Designing a minibinder for a putative methyltransferase

The target is a putative methyltransferase from Clostridium neonatale, or possibly one domain of it. Its site combines exposed strands with neighboring helices and loops.

Target sequence: MYFDEEAAKWDTERRIKRAKILSDVISEKIDYTKGLTALEIGCGTGLISCNLIEKFNKIYCMDISKEMQQILLNKIKKFNISNIEVSEKDLIYSGRFYEKFDVVYSSMFFHHIDDIEYELKKIYKLLKTNGVVIIIDLDKDDGRFHAEEKRLSWT

The 63-residue starting binder meets this site with two strands and two helices: MRVEVERLDLEGERLLVATIRAFDEDDSEERVLRVFRAIKRYFDNPDITLEELEEEIRRIMRQ

Backbone model:
């Protein structure tokens, strides 16, 4: 059962545009995309991962909201997407998926984590050697933002 | 381990992009988790500056 009205409620033009920009940011951080397996944690309606289907061999998407899961499942079916799988958190966090992922990304999820030790340990265990984690979230550092617009990178 | 932090402004929202990559033989679970915790702490605490986050990550990576 699918209503265009429900998709339009969540997939606003603003959210679609933002998701495209964020997917490009994620794509630029990945130096080697051939044959890679990815996980999106907190995927919502899947706007970010749907923009990345040509970058990964397989994308697993998880979200605790059944409504979000169903909207993404409907997109997968409607657009005949072959390489996105909607998965439950309990299955992903089982031992079955340890060291399965080359890339783990999340957007607007990380600041919601309540049991941080559990979640961070699971993220660590899910990654392959040479894996990459990309975390995108609200920068809450400034009610008085001191315009230090800097890209900081170090190795 | 390589860590990159980038600020992004999108339509009036300020976002941080943290990229953590390359867990090699020198990167114990505890060291990686300390980096993750530092990033989480930054997101949770508005008084922690990006420069302070960078210093903490450099300390962790030197150990």
């Amino acid at each position: 059962m699918y209503f265009d009205e429900e998709a339009a409620k969540w997939d606003t033009e603003r959210r679609i545009k933002r998701a495209k920009i964020l997917s490009d940011v994620i794509s630029e951080k990945i130096d080697y995309t051939k044959g890679l397996t990815a996980l999106e944690i907190g995927c919502g309606t899947g706007l970010i991962s749907c923009n990345l289907i040509e970058k990964f061999n397989k994308i697993y998407c998880m979200d605790i909201s059944k409504e979000m899961q169903q909207i993404l499942l409907n997109k997968i079916k409607k657009f005949n997407i072959s390489n996105i799988e909607v998965s439950e958190k309990d299955l992903i966090y089982s031992g079955r998926f340890y060291e399965k992922f080359d890339v783990v990304y999340s957007s607007m999820f990380f600041h919601h984590i309540d049991d941080i030790e559990y979640e961070l340990k699971k993220i660590y265990k899910l990654l392959k050697t040479n894996g990459v984690v990309i975390i995108i979230d609200l920068d809450k550092d400034d009610g008085r933002f001191h315009a230090e617009e800097k890209r900081l990178s170090w190795t | 381990m390589r860590v990159e932090v980038e600020r992004l402004d999108l339509e009036g929202e300020r976002l941080l992009v943290a990229t953590i990559r390359a867990f090699d033989e020198d990167d114990s679970e505890e060291r990686v988790l300390r980096v993750f915790r530092a990033i989480k702490r930054y997101f949770d605490n508005p008084d922690i500056t990006l420069e302070e986050l960078e210093e903490e990550i450099r300390r962790i990576m030197r150990q």

All structures and outcomes here are computed, so each verdict on binding is a prediction from a modeled interface, with no measurement behind it. Every change is made to the binder, and each design is built on and compared with the best so far, called the working design.

1. What happens with valine in place of Ile20, on the second strand? Result: predicted binding is stronger, and this becomes the working design. The backbone hydrogen bond to target Val133 persists, while binder Phe23 gains contact with target Tyr124. Valine keeps the branched shape that suits a strand, and its smaller size may let neighbors settle closer.

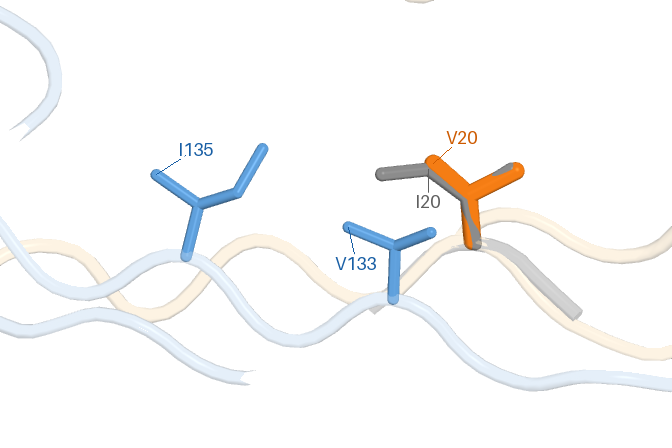
Valine (orange) in place of Ile20 (gray), with target Val133 and Ile135 in blue. The close-ups each come from a single predicted structure, whose polar contacts are dashed; a bond that most other predictions lack is treated as absent in the text.

2. How does histidine in place of Arg21 fare? Result: the prediction is about level, so arginine stays. This strand position still lies against target Val132 but loses its hydrogen bond to the backbone of target Lys29, which therefore seems dispensable.

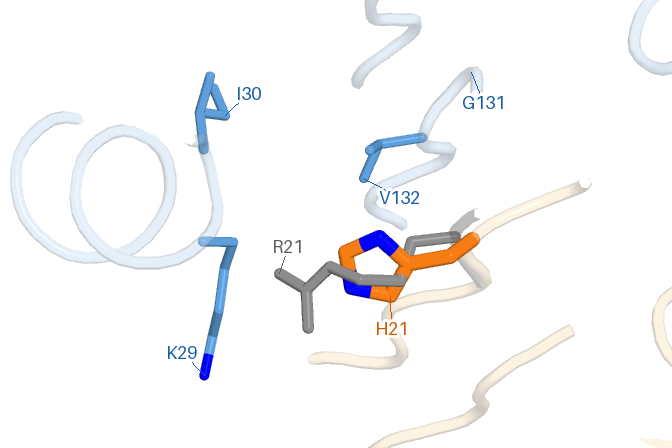
Histidine in place of Arg21, near target Lys29 and Val132.

3. What about glutamine in place of Glu11 and histidine in place of Glu54? Result: predicted binding hardly moves, and neither is kept. In the loop, Gln11 trades a salt bridge with target Lys17 for hydrogen bonds to target Arg14. On the second helix, His54 adds hydrogen bonds to target Trp154. Gains and losses may cancel.

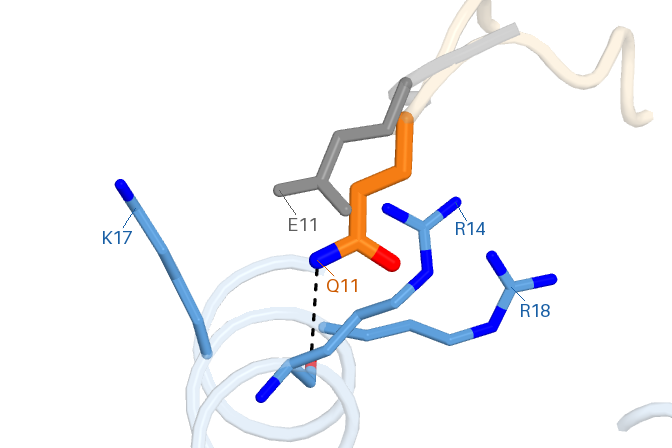
Glutamine in place of Glu11, beside target Arg14, Lys17 and Arg18.

4. What follows from lysine in place of Asp24 and leucine in place of Phe43? Result: the pair comes out ahead in the prediction, and both carry forward. Binder Asp24 only grazes the target, whereas Lys24 reaches from its loop to form a salt bridge with target Glu99 and hydrogen bonds to the backbones of target Tyr124 and Leu127. On the first helix, Leu43 retains contact with target Phe110. The lysine looks influential, but its share is not isolated.

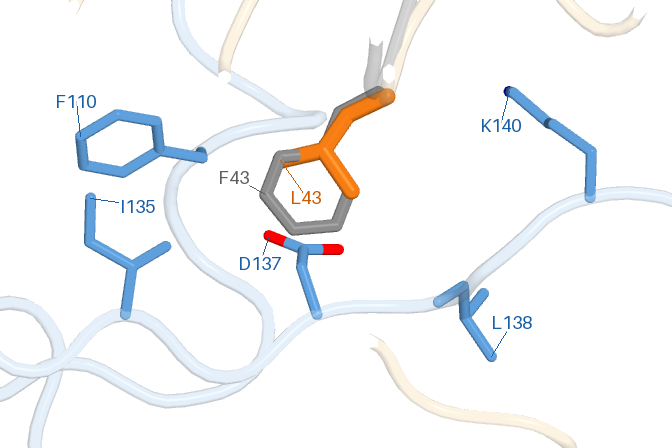
Leucine in place of Phe43, among target Phe110, Asp137 and Lys140.

5. What of methionine in place of Val17, lysine in place of Leu43 and tyrosine in place of Asn45? Result: predicted binding is weaker, and all are dropped. The binder's Met17 spreads from its strand toward target Lys29 and Ile134, and its loop residue Tyr45 bonds through the backbone to target Lys140. Binder Lys43, however, loses target Phe110, so a charge at this nonpolar spot is a plausible cause.

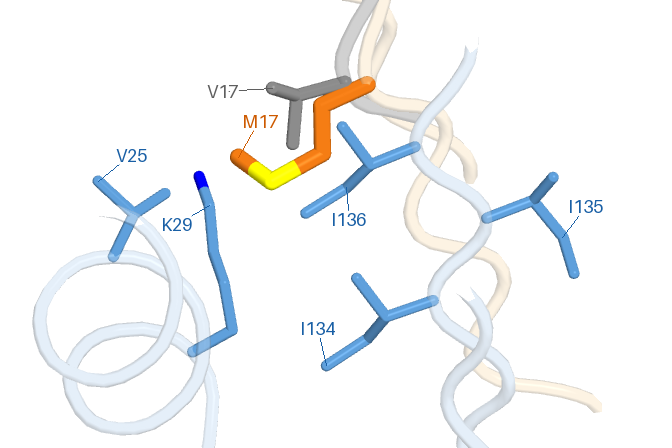
Methionine in place of Val17, near target Val25, Lys29 and Ile136.

6. Does anything shift with valine in place of Pro46 and arginine in place of Glu54? Result: the prediction is much the same, and the working design stands. Either loop residue rests against target Lys140. Binder position 54 gives up a salt bridge with target Arg151, apparently at little cost.

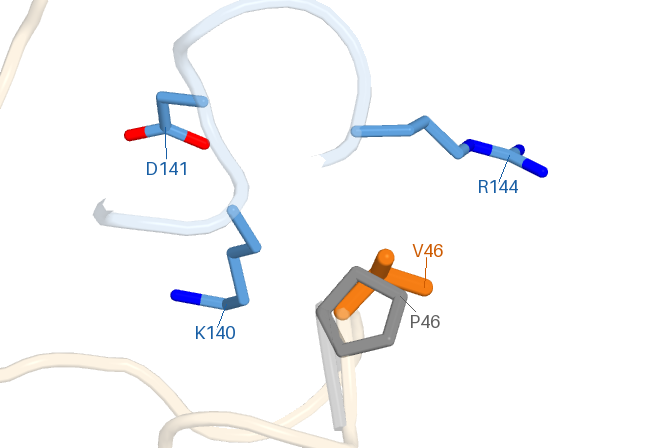
Valine in place of Pro46, beside target Lys140.

7. How do glutamine in place of Arg14 and methionine in place of Glu29 perform? Result: they roughly tie in the prediction and are set aside. On the second strand, Gln14 loses target Phe145 but preserves the backbone bond to target Asp139. On the first helix, Met29 forfeits a salt bridge with target Lys121 yet still meets target Tyr124.

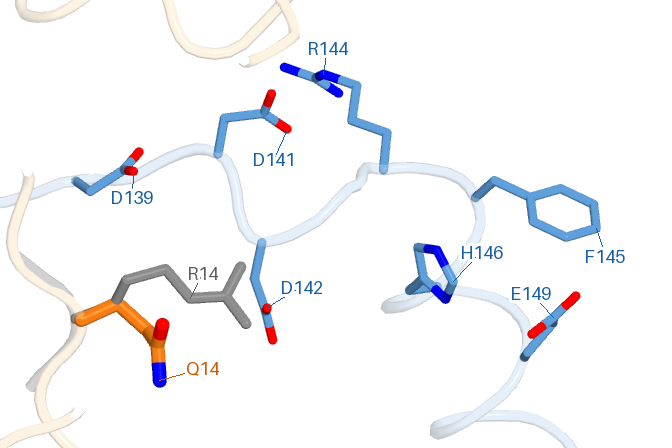
Glutamine in place of binder Arg14, near target Asp139 and Phe145.

8. What comes of glutamine in place of Glu4 and asparagine in place of Arg21? Result: predicted binding holds steady, and neither is adopted. On the first strand, Gln4 turns a salt bridge with target Lys29 into a hydrogen bond, perhaps an adequate substitute. Binder Asn21, like histidine earlier, keeps only the contact with target Val132.

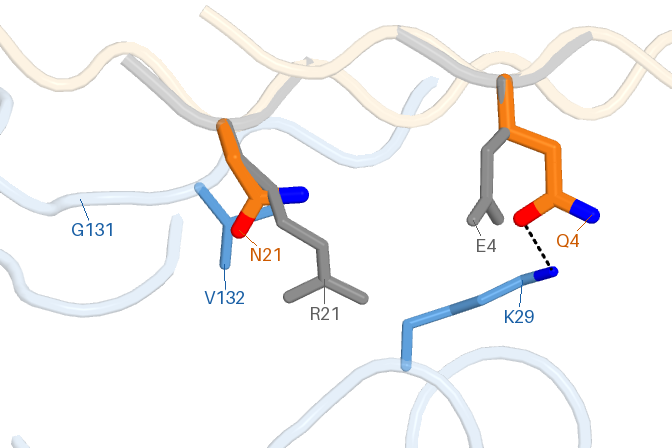
Glutamine in place of Glu4 and asparagine in place of Arg21, with target Lys29 and Val132.

9. What about asparagine in place of Arg7, lysine in place of Arg14 and glutamine in place of Glu29? Result: no real difference is predicted, so the working design remains. On the first strand, Asn7 swaps a salt bridge with target Asp139 for contact with target Phe145. Binder Lys14 keeps its backbone pairing, and binder Gln29 again suggests that the bridge to target Lys121 is optional.

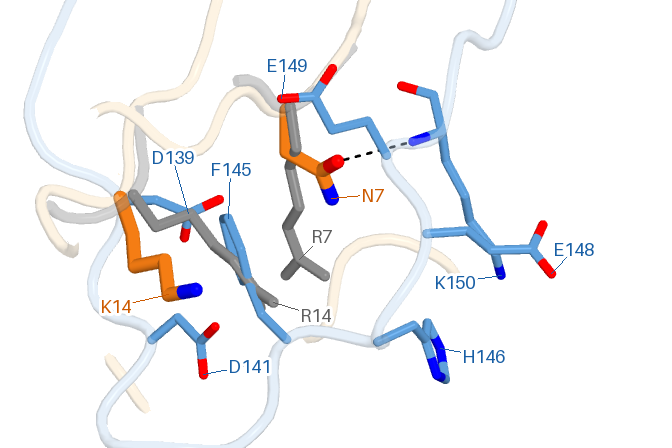
Lysine in place of binder Arg14 and asparagine in place of Arg7, near target Asp139 and Phe145.

10. What happens with lysine in place of Glu6, serine in place of Lys24 and phenylalanine in place of Leu43? Result: this design comes out behind in the prediction and is discarded. On the first strand, Lys6 puts a like charge beside target Lys29, replacing a salt bridge. Binder Ser24 is too short for the lysine's network, while binder Phe43 still touches target Phe110. Repulsion and the lost network probably contribute, though the changes are not separated.

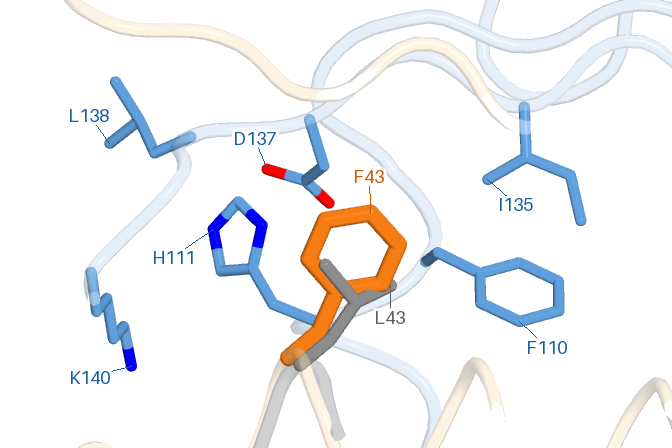
Phenylalanine in place of Leu43, among target Phe110, Ile135 and Asp137.

11. How does phenylalanine in place of Tyr42 fare, on the first helix? Result: predicted binding is essentially unchanged, and tyrosine stays. The ring still leans on target Asp139, so the hydrogen bond that disappears with the hydroxyl seems to add little.

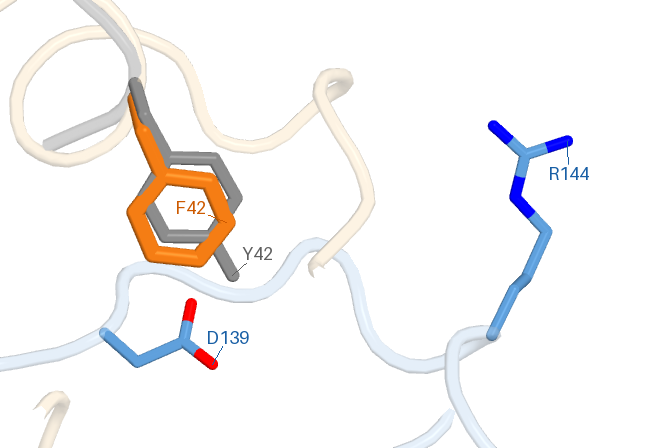
Phenylalanine in place of Tyr42, with target Asp139 and Arg144.

12. What of glutamate in place of Arg14 and leucine in place of Phe36? Result: the prediction is about even, and neither is retained. Binder Glu14 keeps the backbone bond to target Asp139 despite the reversed charge, suggesting that the backbone matters most here. On the first helix, the smaller Leu36 holds target Leu120 but releases target Ile123, Tyr124 and Val133. Binder Val20 now nestles against that valine, perhaps compensating.

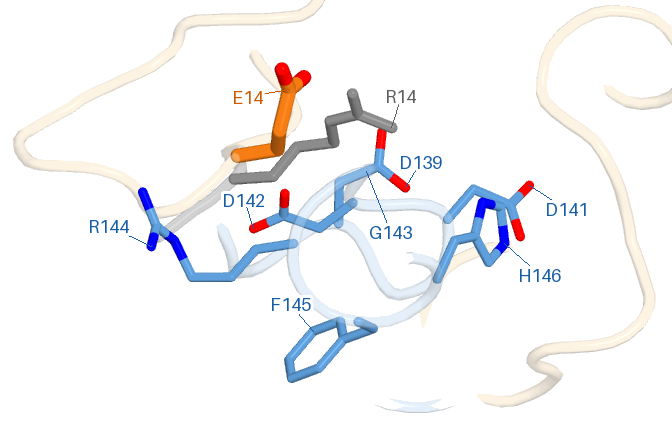
Glutamate in place of binder Arg14, near target Asp139 and Asp141.

13. What follows from alanine in place of both Leu16 and Leu50? Result: weaker binding is predicted, so both leucines stay. On the second strand, Ala16 keeps its contacts with target Asp137 and Asp139, and on the second helix, Ala50 gains a backbone bond to target Asp141. These direct contacts do not explain the decline. Smaller side chains may loosen the binder's core, as its Leu43 loses target Phe110.

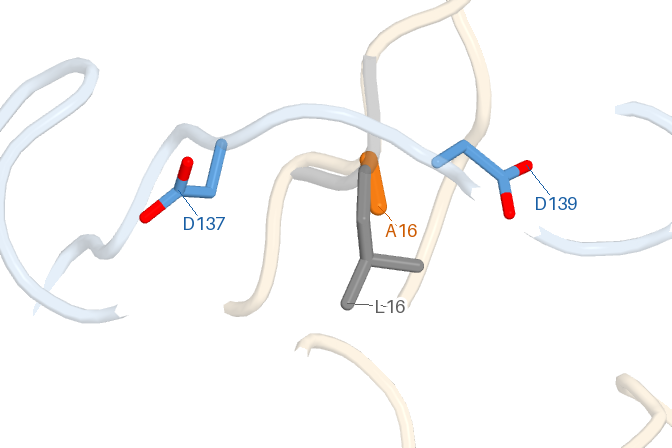
Alanine in place of Leu16, beside target Asp137 and Asp139.

14. How do aspartate in place of Ala22, proline in place of Arg37 and phenylalanine in place of Glu51 perform? Result: the design comes out far behind in the prediction and is dropped. Binder Asp22 keeps the backbone bond to target Gly131, and binder position 51 has no lasting target contact either way. Pro37 removes a salt bridge with target Glu117 and may distort the binder's first helix. Binder Lys24 also loses part of its network, so several causes are possible.

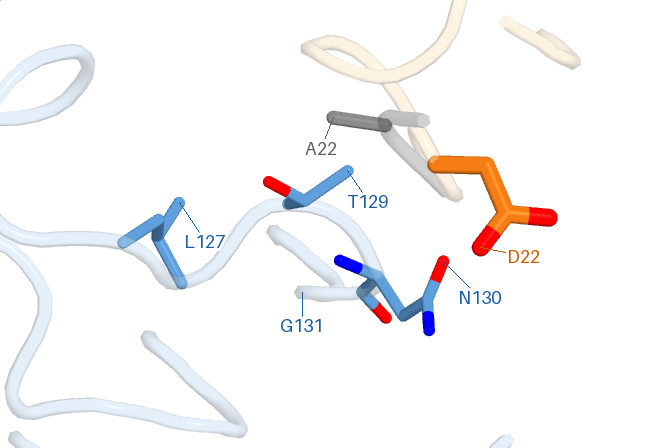
Aspartate in place of Ala22, near target Thr129 and Gly131.

15. What comes of phenylalanine in place of Leu10 and glycine in place of Glu13? Result: predicted binding is similar, and the working design stands. Near the turn between the binder's strands, Phe10 leaves target Leu22 and reaches target Arg14 and Lys17, while Gly13 loses a salt bridge with target Arg18. The ring's new contacts may offset these losses.

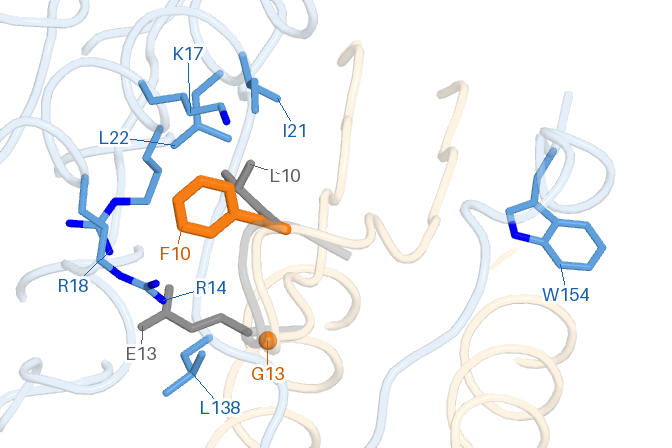
Phenylalanine in place of Leu10 and glycine in place of Glu13, with target Arg18 and Ile21.

16. What about aspartate in place of Phe23, leucine in place of Phe36 and isoleucine in place of Leu43? Result: predicted binding is stronger, and all three enter the working design. Binder position 23 stays at the fringe of the interface, and binder Leu36 again keeps only target Leu120. Binder Ile43 adds target His111 to Phe110 and Asp137. Its branching may fit better, and aspartate may suit an exposed loop, but no single change can take the credit.

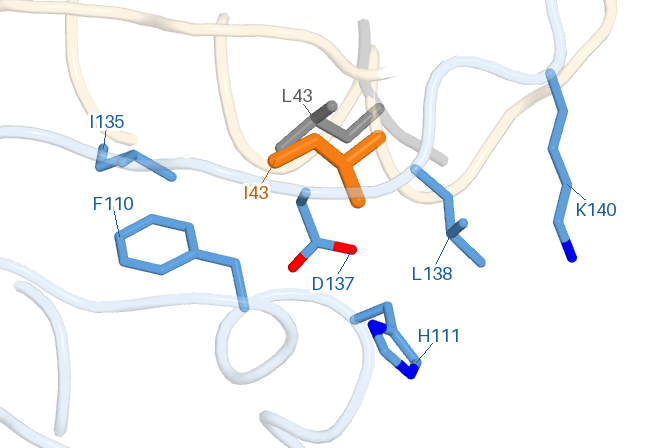
Isoleucine in place of Leu43, among target Phe110, His111 and Asp137.

17. Does valine in place of Ile39 make a difference? Result: hardly any is predicted, and isoleucine stays. The shorter side chain on the first helix only brushes target Ile135, suggesting some tolerance for looser packing here.

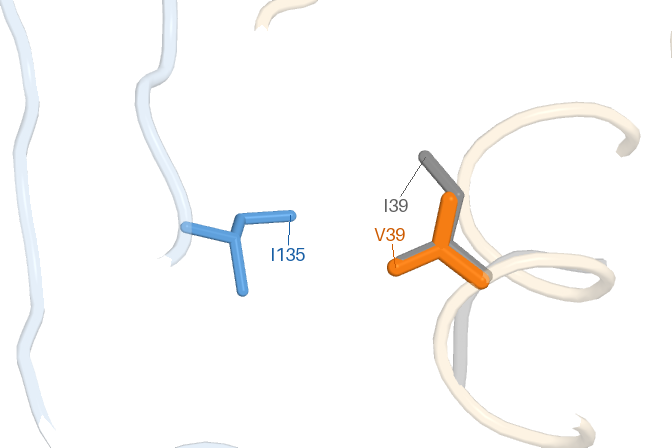
Valine in place of Ile39, beside target Ile135.

18. How does serine in place of Glu29 fare? Result: the prediction stays about level, so glutamate remains. Serine still meets target Tyr124, as methionine and glutamine do, implying that neither length nor charge is crucial.

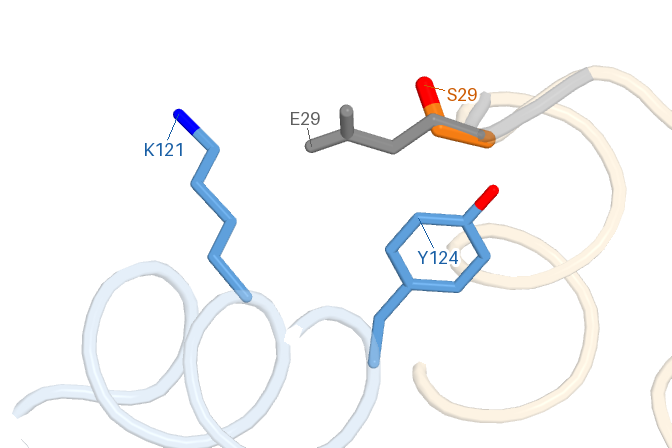
Serine in place of Glu29, near target Lys121 and Tyr124.

19. What happens with threonine in place of Glu29 and glutamate in place of Leu50? Result: predicted binding is about the same, and neither is kept. Binder Thr29 gains a hydrogen bond to target Tyr124, while binder Glu50 leaves target Leu152 and sits near the like charge of target Asp139. The effects may balance.

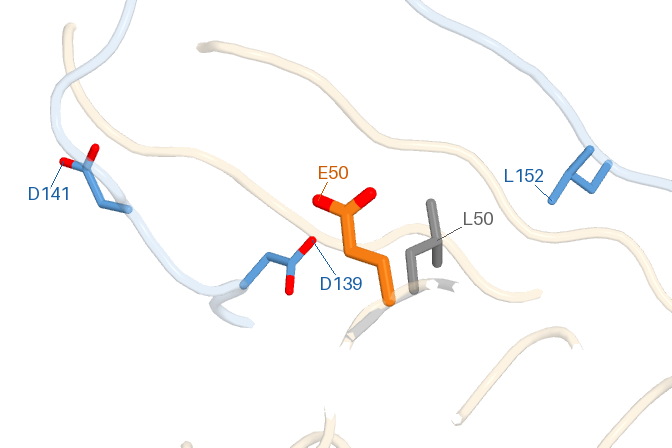
Glutamate in place of Leu50, with target Asp139, Asp141 and Leu152.

Design 16 is the best overall, far ahead of the start in the prediction and with a confidently modeled interface. It carries Val20, Asp23, Lys24, Leu36 and Ile43.

Final sequence: MRVEVERLDLEGERLLVATVRADKEDDSEERVLRVLRAIKRYIDNPDITLEELEEEIRRIMRQ

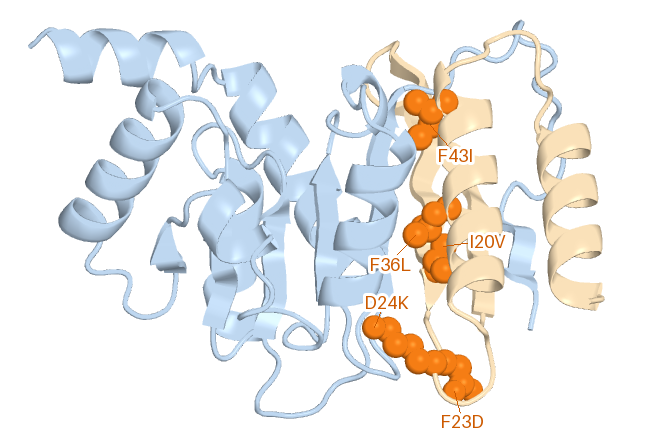
The final complex, with the target pale blue, the binder pale orange and side chains that differ from the start as orange spheres.

The predictions favor a binder whose strands pair with the target's backbone, the first along target Leu152 to Trp154 and the second along target Val133 to Asp139, with compact valine at binder position 20. They also favor lysine at 24, reaching target Glu99 and nearby backbone, and a branched nonpolar residue at 43 against target Phe110, although both are tested only alongside other changes. Binder positions 14, 21 and 29 accept varied side chains.

Judging from combined changes, the predictions favor keeping the binder's acidic Glu6 near target Lys29, its Arg37 near target Glu117 and its bulky leucines at 16 and 50. The likely things to avoid are a positive charge at 6 or 43, a short side chain at 24, trimming both of those leucines together, and proline within the first helix.